Reading the interface between a minibinder and a CENP-V/GFA domain-containing protein

The target is a CENP-V/GFA domain-containing protein from Pseudomonadota, possibly just one domain of it, with this sequence: MEIKTFAKGSCNCGGVTFLVTVPIDSVFICHCSICRKSTGSGGIAVTVVPTNSLVIETGQDLIQAWEKPNHDWLTNFCKKCGSPVPGKNDEENSYIPVSLLDSGYENLEVKHHLFVDSKASWEEIGKTGTQHKGAFGV

The starting design is a minibinder of 70 residues: NRLRRVFRRLVRAMRQRRSNAAIRRLARRAFPRISEEDARLLVMNLRFYLRTDESAQAEKDILAFLRRIQ

The site on the target consists mostly of loops. One part includes C32, S33, I34 and R36, together with L114, F115, D117 and S118. Another is largely polar and rich in acids, taking in K68, H71, D72, W73 and the run from N89 to E92. The rest is the target's C-terminal tail, K133 to V138, which offers hydrophobic side chains as well as backbone groups for hydrogen bonding.

All structures and binding outcomes here are computed predictions, not measurements. Each mutant is made from the best design so far, called the parent, and is compared with it. Edits always refer to the binder. The starting design cannot be placed on the target with confidence, so we begin without contacts to read.

1. We begin with L41A, and predicted affinity for the target is about maintained. The edit trims a leucine in binder helix 3 to a methyl group. Neither the parent nor the mutant has a reliable position on the target, so the result says little about what this side chain could do in a settled interface. The starting design remains the parent.

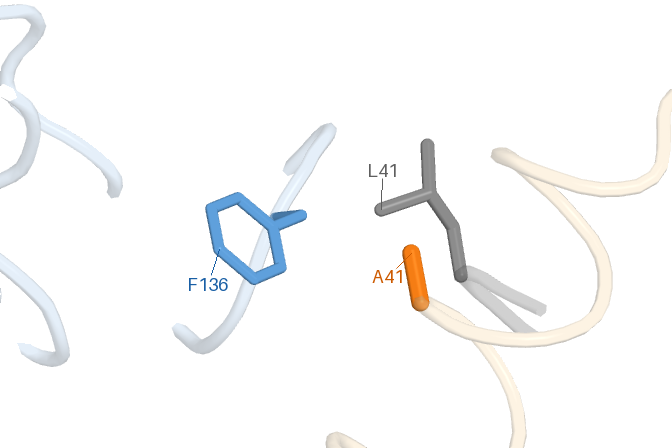
The L41A edit near target F136, with the old side chain in gray, the new one in orange and the target in blue, as in all the close-ups. Throughout, dashed lines are the polar contacts of just the one model drawn; the text counts only contacts that most of the models share.

2. In mutant D61L, predicted binding is roughly preserved. An aspartate in binder helix 4 gives way to a hydrophobic leucine, and the placement stays uncertain. Removing the negative charge at this position is apparently not sufficient to help. The edit is not kept.

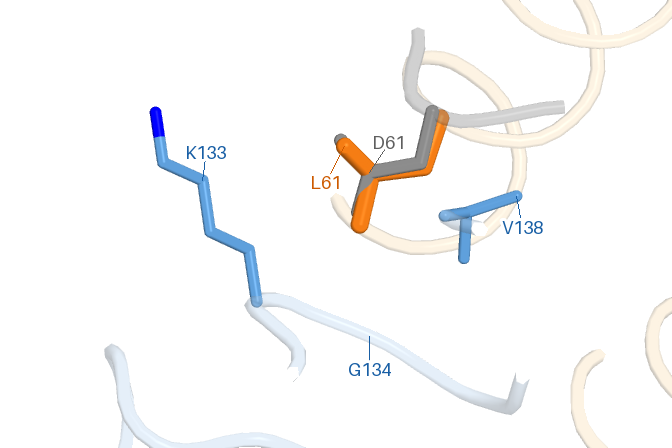
The D61L edit, with target K133, G134 and V138.

3. The binder bearing R51L is predicted to engage the target less tightly than the parent does. Binder helix 3 loses a long, positively charged hydrogen-bond donor. Such a residue might suit a site with several acids, but with no trustworthy pose for either design, contacts cannot confirm that reading. The binder keeps R51.

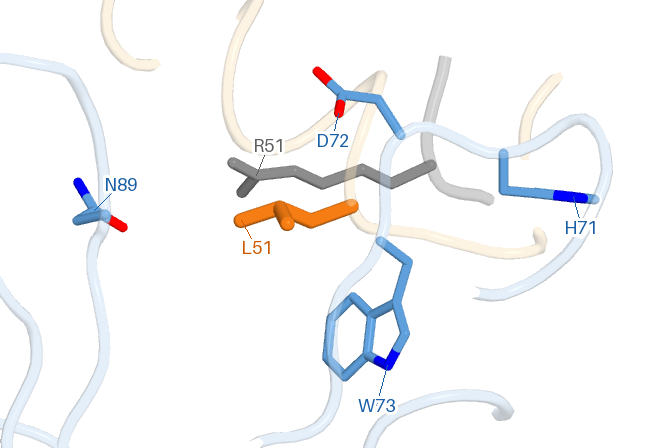
The R51L edit, with target H71, D72, W73 and N89.

4. Next we look at N45Y/E54Q/D61N/R68S, and the prediction is that it reduces binding. The mutant puts an aromatic ring in binder helix 3, neutralizes an acid in the following loop, and removes a negative and a positive charge from helix 4. The binding mode is still unresolved, and because the edits come together, none can be blamed individually. All are dropped.

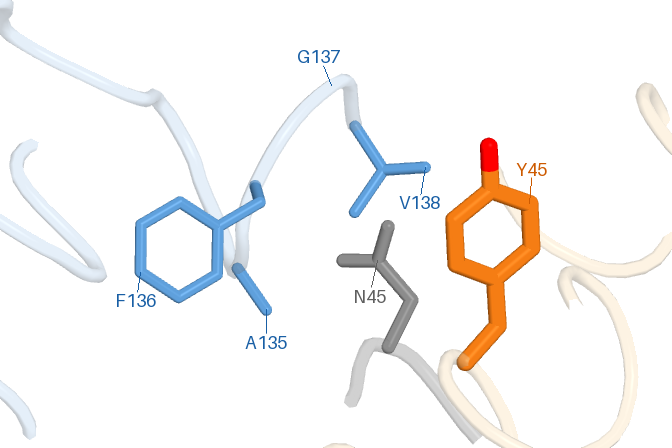
The N45Y edit, with target A135, F136, G137 and V138.

5. The modelled interaction between the target and the L50V variant is essentially unaffected. Valine keeps this position in binder helix 3 hydrophobic, although it is shorter than leucine and branches closer to the backbone. There is no dependable pose to interpret before or after the edit, and the parent stays as it is.

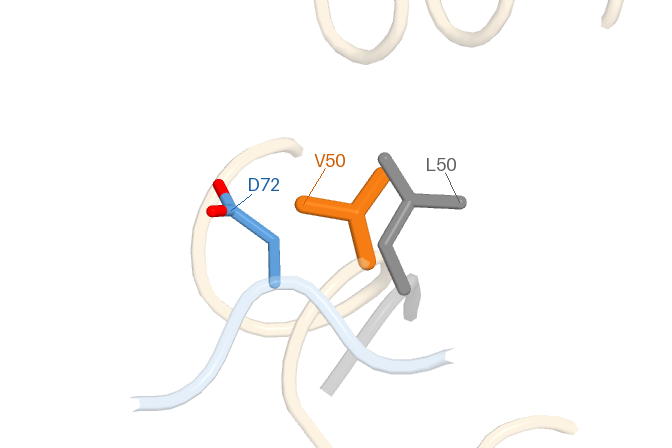
The L50V edit beside target D72.

6. Applied to this binder, Q16R is predicted to be about neutral for binding the target. It adds a positive charge to binder helix 1, yet the binder still finds no definite placement. Extra positive charge at this position does not seem enough to engage the acidic part of the site. The starting design continues as the parent.

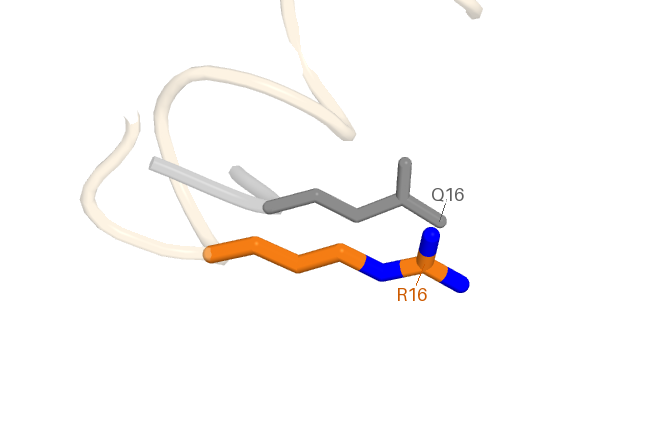
The Q16R edit, with no target residue near enough to be drawn.

7. With D61S, predicted affinity improves greatly. The binder now takes a defined position, in which S61 of helix 4 lies against target G134 and A135 and hydrogen bonds to their backbone. Glycine and alanine leave the main chain accessible, and a small hydroxyl side chain can approach it closely. Since leucine also removes the aspartate's charge but brings no gain, the likely advantage of serine is its combination of small size and hydrogen bonding. This mutant becomes the parent.

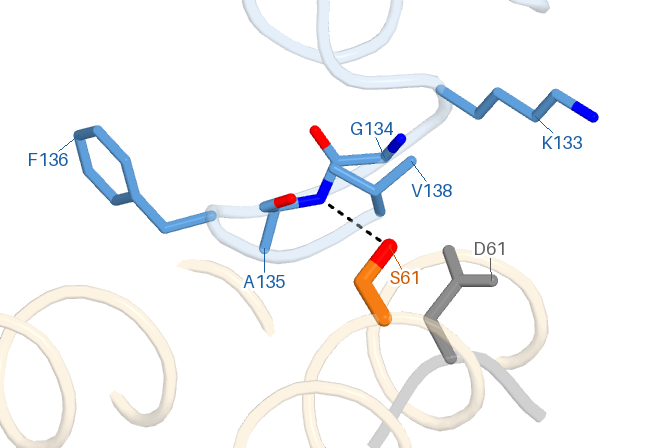
The D61S edit, with target K133, G134, A135, F136 and V138.

8. In mutant E54D, predicted binding is sharply diminished. In the parent, E54 reaches from the loop between binder helices 3 and 4 to rest against target C32, F115 and S118. It hydrogen bonds to target S33 and S118, and to the backbone of S33 too. With aspartate, the pose is no longer reliable. The charge is the same but the side chain is one methylene shorter, which suggests that the carboxylate needs glutamate's reach to meet these partners. The binder keeps E54.

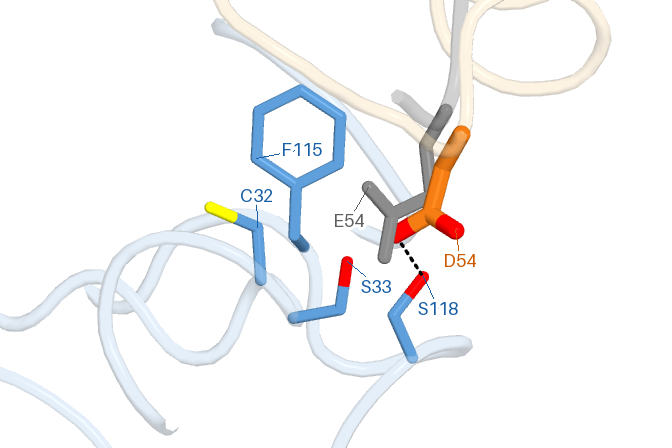
The E54D edit, with target C32, S33, F115 and S118.

9. The binder bearing R24H is expected to engage the target far less tightly than the parent does. R24, in binder helix 2, forms a salt bridge with target E92, whereas the shorter and mostly neutral histidine makes no lasting contact. Elsewhere, binder N20 stops touching target E92, and binder R51 loses its salt bridge to target D72. The penalty may therefore reflect a wider loosening along the acidic part of the site, beyond the edited residue. The edit is discarded.

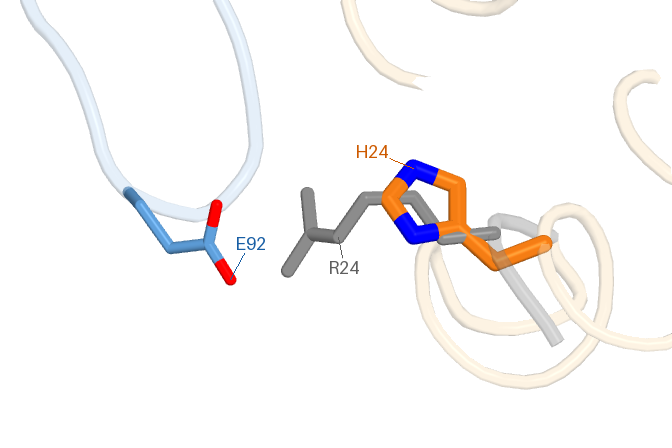
The R24H edit beside target E92.

10. Turning to Q57L, the prediction is that it enhances binding. The glutamine in binder helix 4 hydrogen bonds to target S118. Leucine gives up that bond and settles against target F115, D117, K133 and G134. A plausible explanation is that covering the phenylalanine ring and the surface around it is worth more than a polar contact for which water can compete. Q57L joins D61S in the parent.

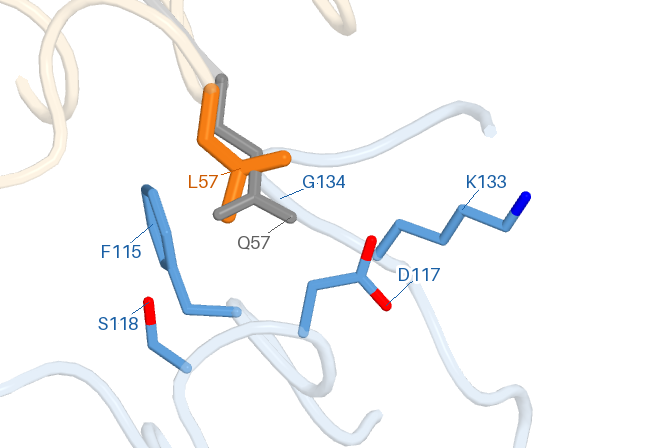
The Q57L edit, with target F115, D117, S118, K133 and G134.

11. The computed interaction between the target and the L41R variant benefits. The leucine in binder helix 3 leans on target F136. Arginine retains that contact and adds a hydrogen bond to target H112. Its hydrocarbon stem can do some of the work of a hydrophobic residue while its polar tip reaches a further partner, which probably accounts for the gain. L41R is carried forward.

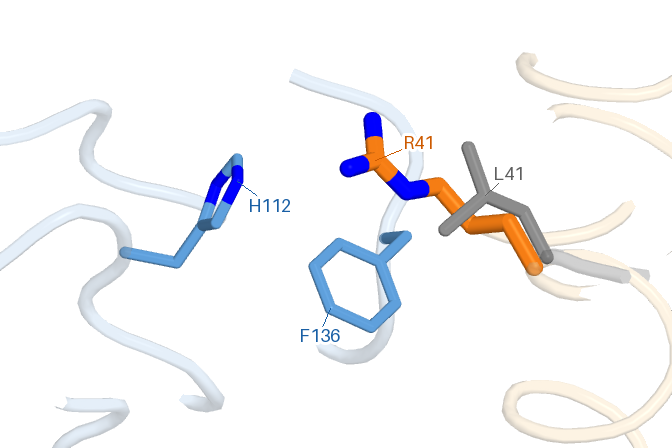
The L41R edit, with target H112 and F136.

12. Applied to this binder, N20H/R41T/L50N/I62M is predicted to be strongly detrimental to binding. In binder helix 2, H20 keeps a backbone hydrogen bond to target E91 and touches D90, but lacks the asparagine's packing and hydrogen bond with target E92. In helix 3, T41 still meets target F136 but no longer bonds to H112, while N50 preserves the main-chain hydrogen bond with target D72. In helix 4, M62 loses the isoleucine's glancing contact with target A135. The salt bridges from binder R24 to target E92 and from binder R51 to target D72 also disappear, although binder R47 gains a bond to the backbone of target N89. The lost polar contacts are a likely cause, but this mutant cannot tell us each edit's share. None is kept.

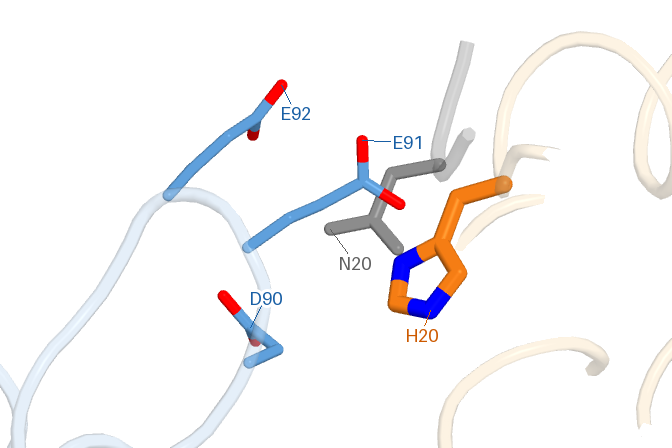
The N20H edit of the combined mutant, with target D90, E91 and E92.

13. With N20H alone, predicted affinity worsens. The histidine again touches target D90 and E91 and gives up the asparagine's contacts with E92. Binder R47 trades its packing against target D90 for a bond to the backbone of N89, and the salt bridge between binder R51 and target D72 is lost. The ring seems to fit this acidic stretch less well than the compact amide. The decline is smaller than in mutant 12, implying that the other edits there add some harm of their own. The binder keeps N20.

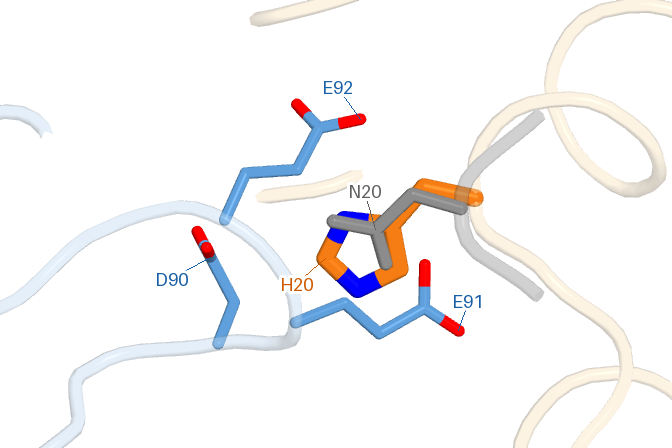
The single N20H edit, with target D90, E91 and E92.

14. In mutant S19T/F48L/F65L/I69V, predicted binding is enhanced. T19, in a binder loop, only grazes target E91, as the serine does. L48 in helix 3 stays against target F115, A135 and F136 but no longer reaches L114. In helix 4, L65 rests on target V138 where the phenylalanine meets F136, and position 69 has no consistent contact before or after. Neighbouring residues adjust: binder R41 moves its hydrogen bond from target H112 to the backbone of G137, binder R47 forms a salt bridge with target E91, and binder R68 comes against target V138. Meanwhile, target E92 loses its packing with binder N20 and its salt bridge with binder R24, so that bridge is dispensable in this setting. The smaller leucines may let the target's tail lie more comfortably along the helices, though no edit is isolated. All four pass into the parent.

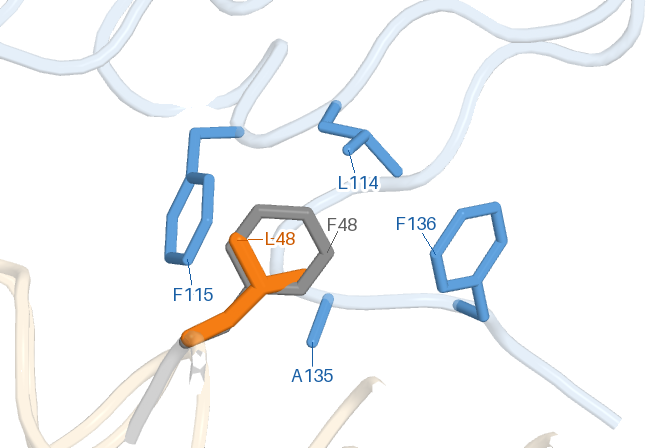
The F48L edit, with target L114, F115, A135 and F136.

15. The binder bearing S61V is predicted to hold the target less tightly than the parent does. In this parent, the serine of helix 4 touches target A135 and hydrogen bonds to its backbone. Valine remains in contact but has no hydroxyl to make the bond. A new hydrogen bond from binder N20 to target D90 and a contact between binder L48 and target L114 do not make up the difference. Together with D61L, this supports the view that the position needs a small hydrogen-bonding group. The binder keeps S61.

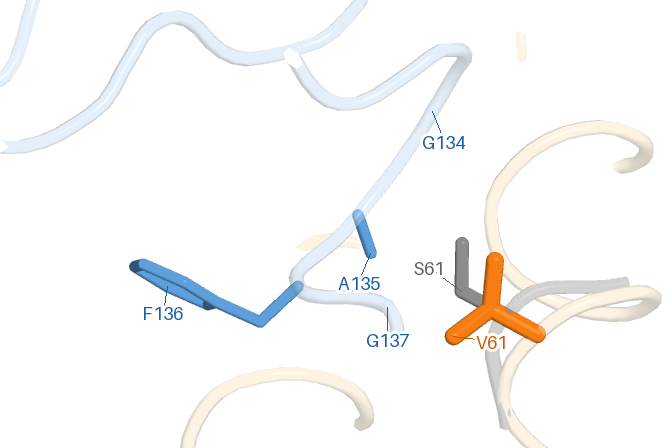
The S61V edit, with target G134, A135, F136 and G137.

16. Now consider E54L, which is predicted to reduce binding severely. Leucine in this binder loop touches only target F115, giving up the glutamate's hydrogen bonds to S33 and S118 and its contact with C32. The effect spreads: binder R41 loses its bond to the backbone of target G137, binder L57 leaves target D117, and binder L65 leaves target V138. Gains by binder N20 with target D90 and E92, and a restored salt bridge from binder R24 to target E92, do not compensate. Hydrophobic contact with target F115 appears to be a poor substitute for this polar anchor, and the edit is dropped.

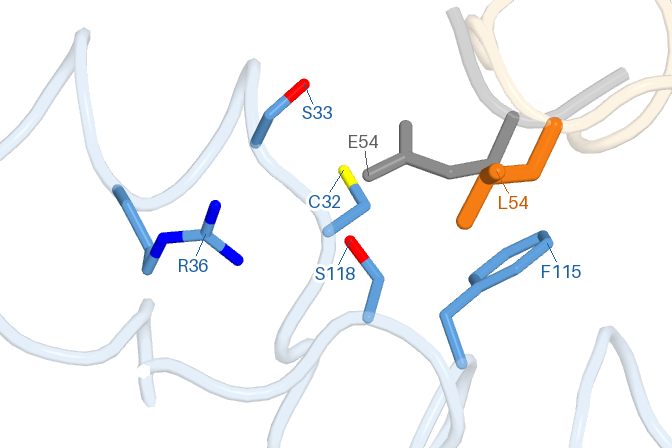
The E54L edit, with target C32, S33, R36, F115 and S118.

17. The modelled interaction between the target and the N45F variant suffers badly. N45, in binder helix 3, sits against target A135 and F136 and hydrogen bonds to the backbone of F136. With phenylalanine, the binder can no longer be placed reliably. The ring cannot make that bond and may also crowd the tail, although without a pose we cannot separate these causes. A nearby aromatic residue on the target does not by itself call for an aromatic partner. The binder keeps N45.

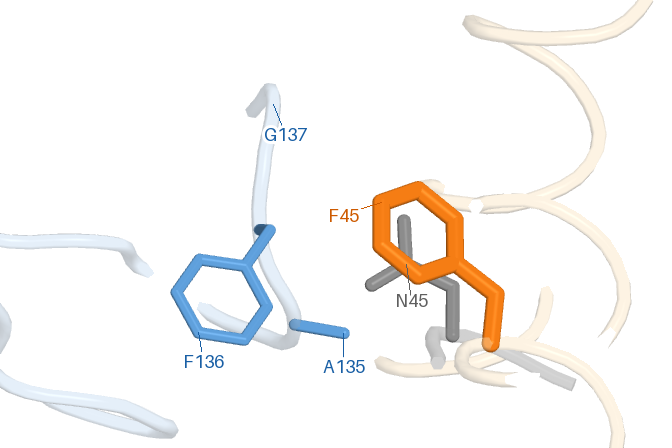
The N45F edit, with target A135, F136 and G137.

18. Applied to the parent, E54Q is predicted to be detrimental to binding. Glutamine has the reach of glutamate and still lies against target F115 and S118, but the hydrogen bonds from this loop position to target S33 and S118 are gone, as is the contact with C32. Neighbouring binder D53 picks up a bond to target S33. The penalty is milder than for aspartate or leucine, and taken together the substitutions suggest that both length and a carboxylate matter. The binder keeps E54.

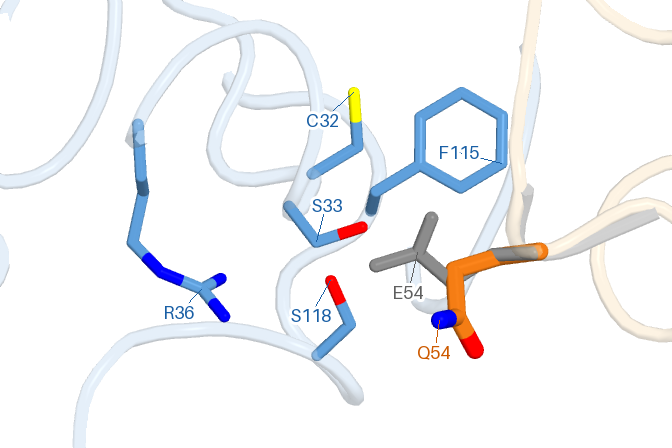
The E54Q edit, with target C32, S33, R36, F115 and S118.

19. With D53Y, predicted affinity is about maintained. The aspartate in the binder loop touches target I34 and hydrogen bonds to H71. Tyrosine spreads over target I34, K37, K68 and H71 and bonds to K68 instead. Binder N20 gains a hydrogen bond to target D90, and binder R24 and R47 gain salt bridges to target E92 and D90, respectively. Against this, binder R41 loses its bond to the backbone of target G137, and binder L50 and R51 lose theirs to the backbone of target D72. The gains and losses seem to cancel, so a broader footprint need not mean a better design. The parent is unchanged.

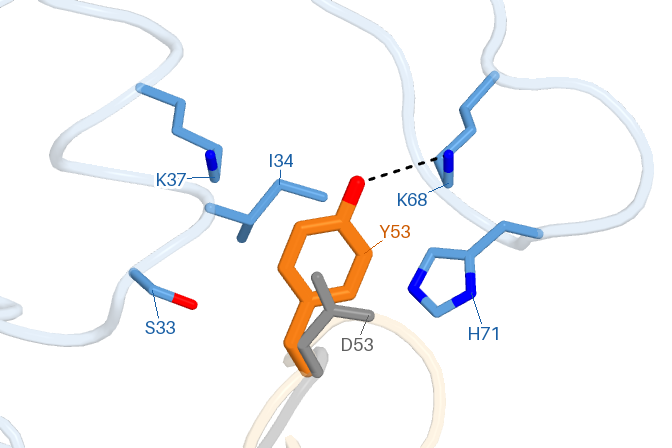
The D53Y edit, with target S33, I34, K37, K68 and H71.

The best design overall is mutant 14, which carries S19T/L41R/F48L/Q57L/D61S/F65L/I69V relative to the start. It is predicted to bind far better than the starting design, and its interface is modelled with confidence.

Its sequence is: NRLRRVFRRLVRAMRQRRTNAAIRRLARRAFPRISEEDARRLVMNLRLYLRTDESALAEKSILALLRRVQ

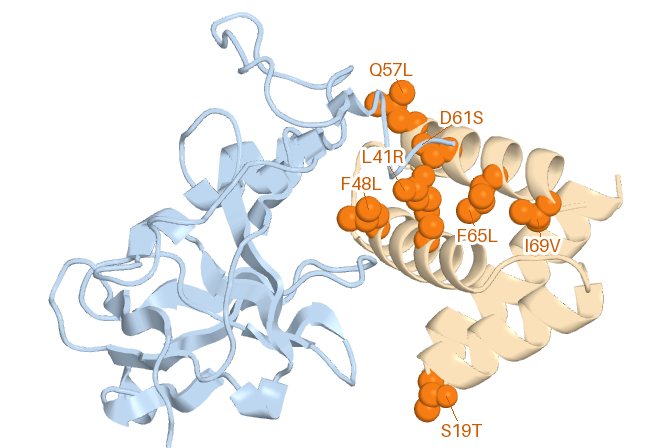
The whole final complex, with the target in pale blue, the binder in pale orange and the side chains that differ from the start as orange spheres.

What, then, does this target want from a binder? The predictions favor precisely sized polar residues at binder positions 61, 54 and 45. Serine at 61 and asparagine at 45 hydrogen bond to the backbone of the target's tail, at A135 and F136 respectively. Glutamate at 54 has both the length and the carboxylate to engage target S33 and S118.

Around these anchors, the predictions favor medium-sized hydrophobic side chains. Leucine at binder position 57 covers target F115. Leucines at 48 and 65 meet target F115, A135, F136 and V138 between them, though their support comes only from a combined mutant. Arginine at binder position 41 offers both packing against target F136 and a hydrogen bond. Facing target D72 and the stretch from N89 to E92, the favored design keeps asparagine at 20 and arginines at 47 and 51. Arginine is also preferred to histidine at binder position 24, even though its salt bridge is absent from the final model.

The predictions argue against shortening or neutralizing binder E54, placing an acid or a hydrophobic residue at 61, putting a bulky ring at 45, and introducing histidine at 20 or 24. Exchanging a hydrogen bond for hydrophobic contact helps predicted binding at 57, but hydrophobic replacements harm it at 45, 54 and 61, where the target's backbone and serines appear to need polar partners.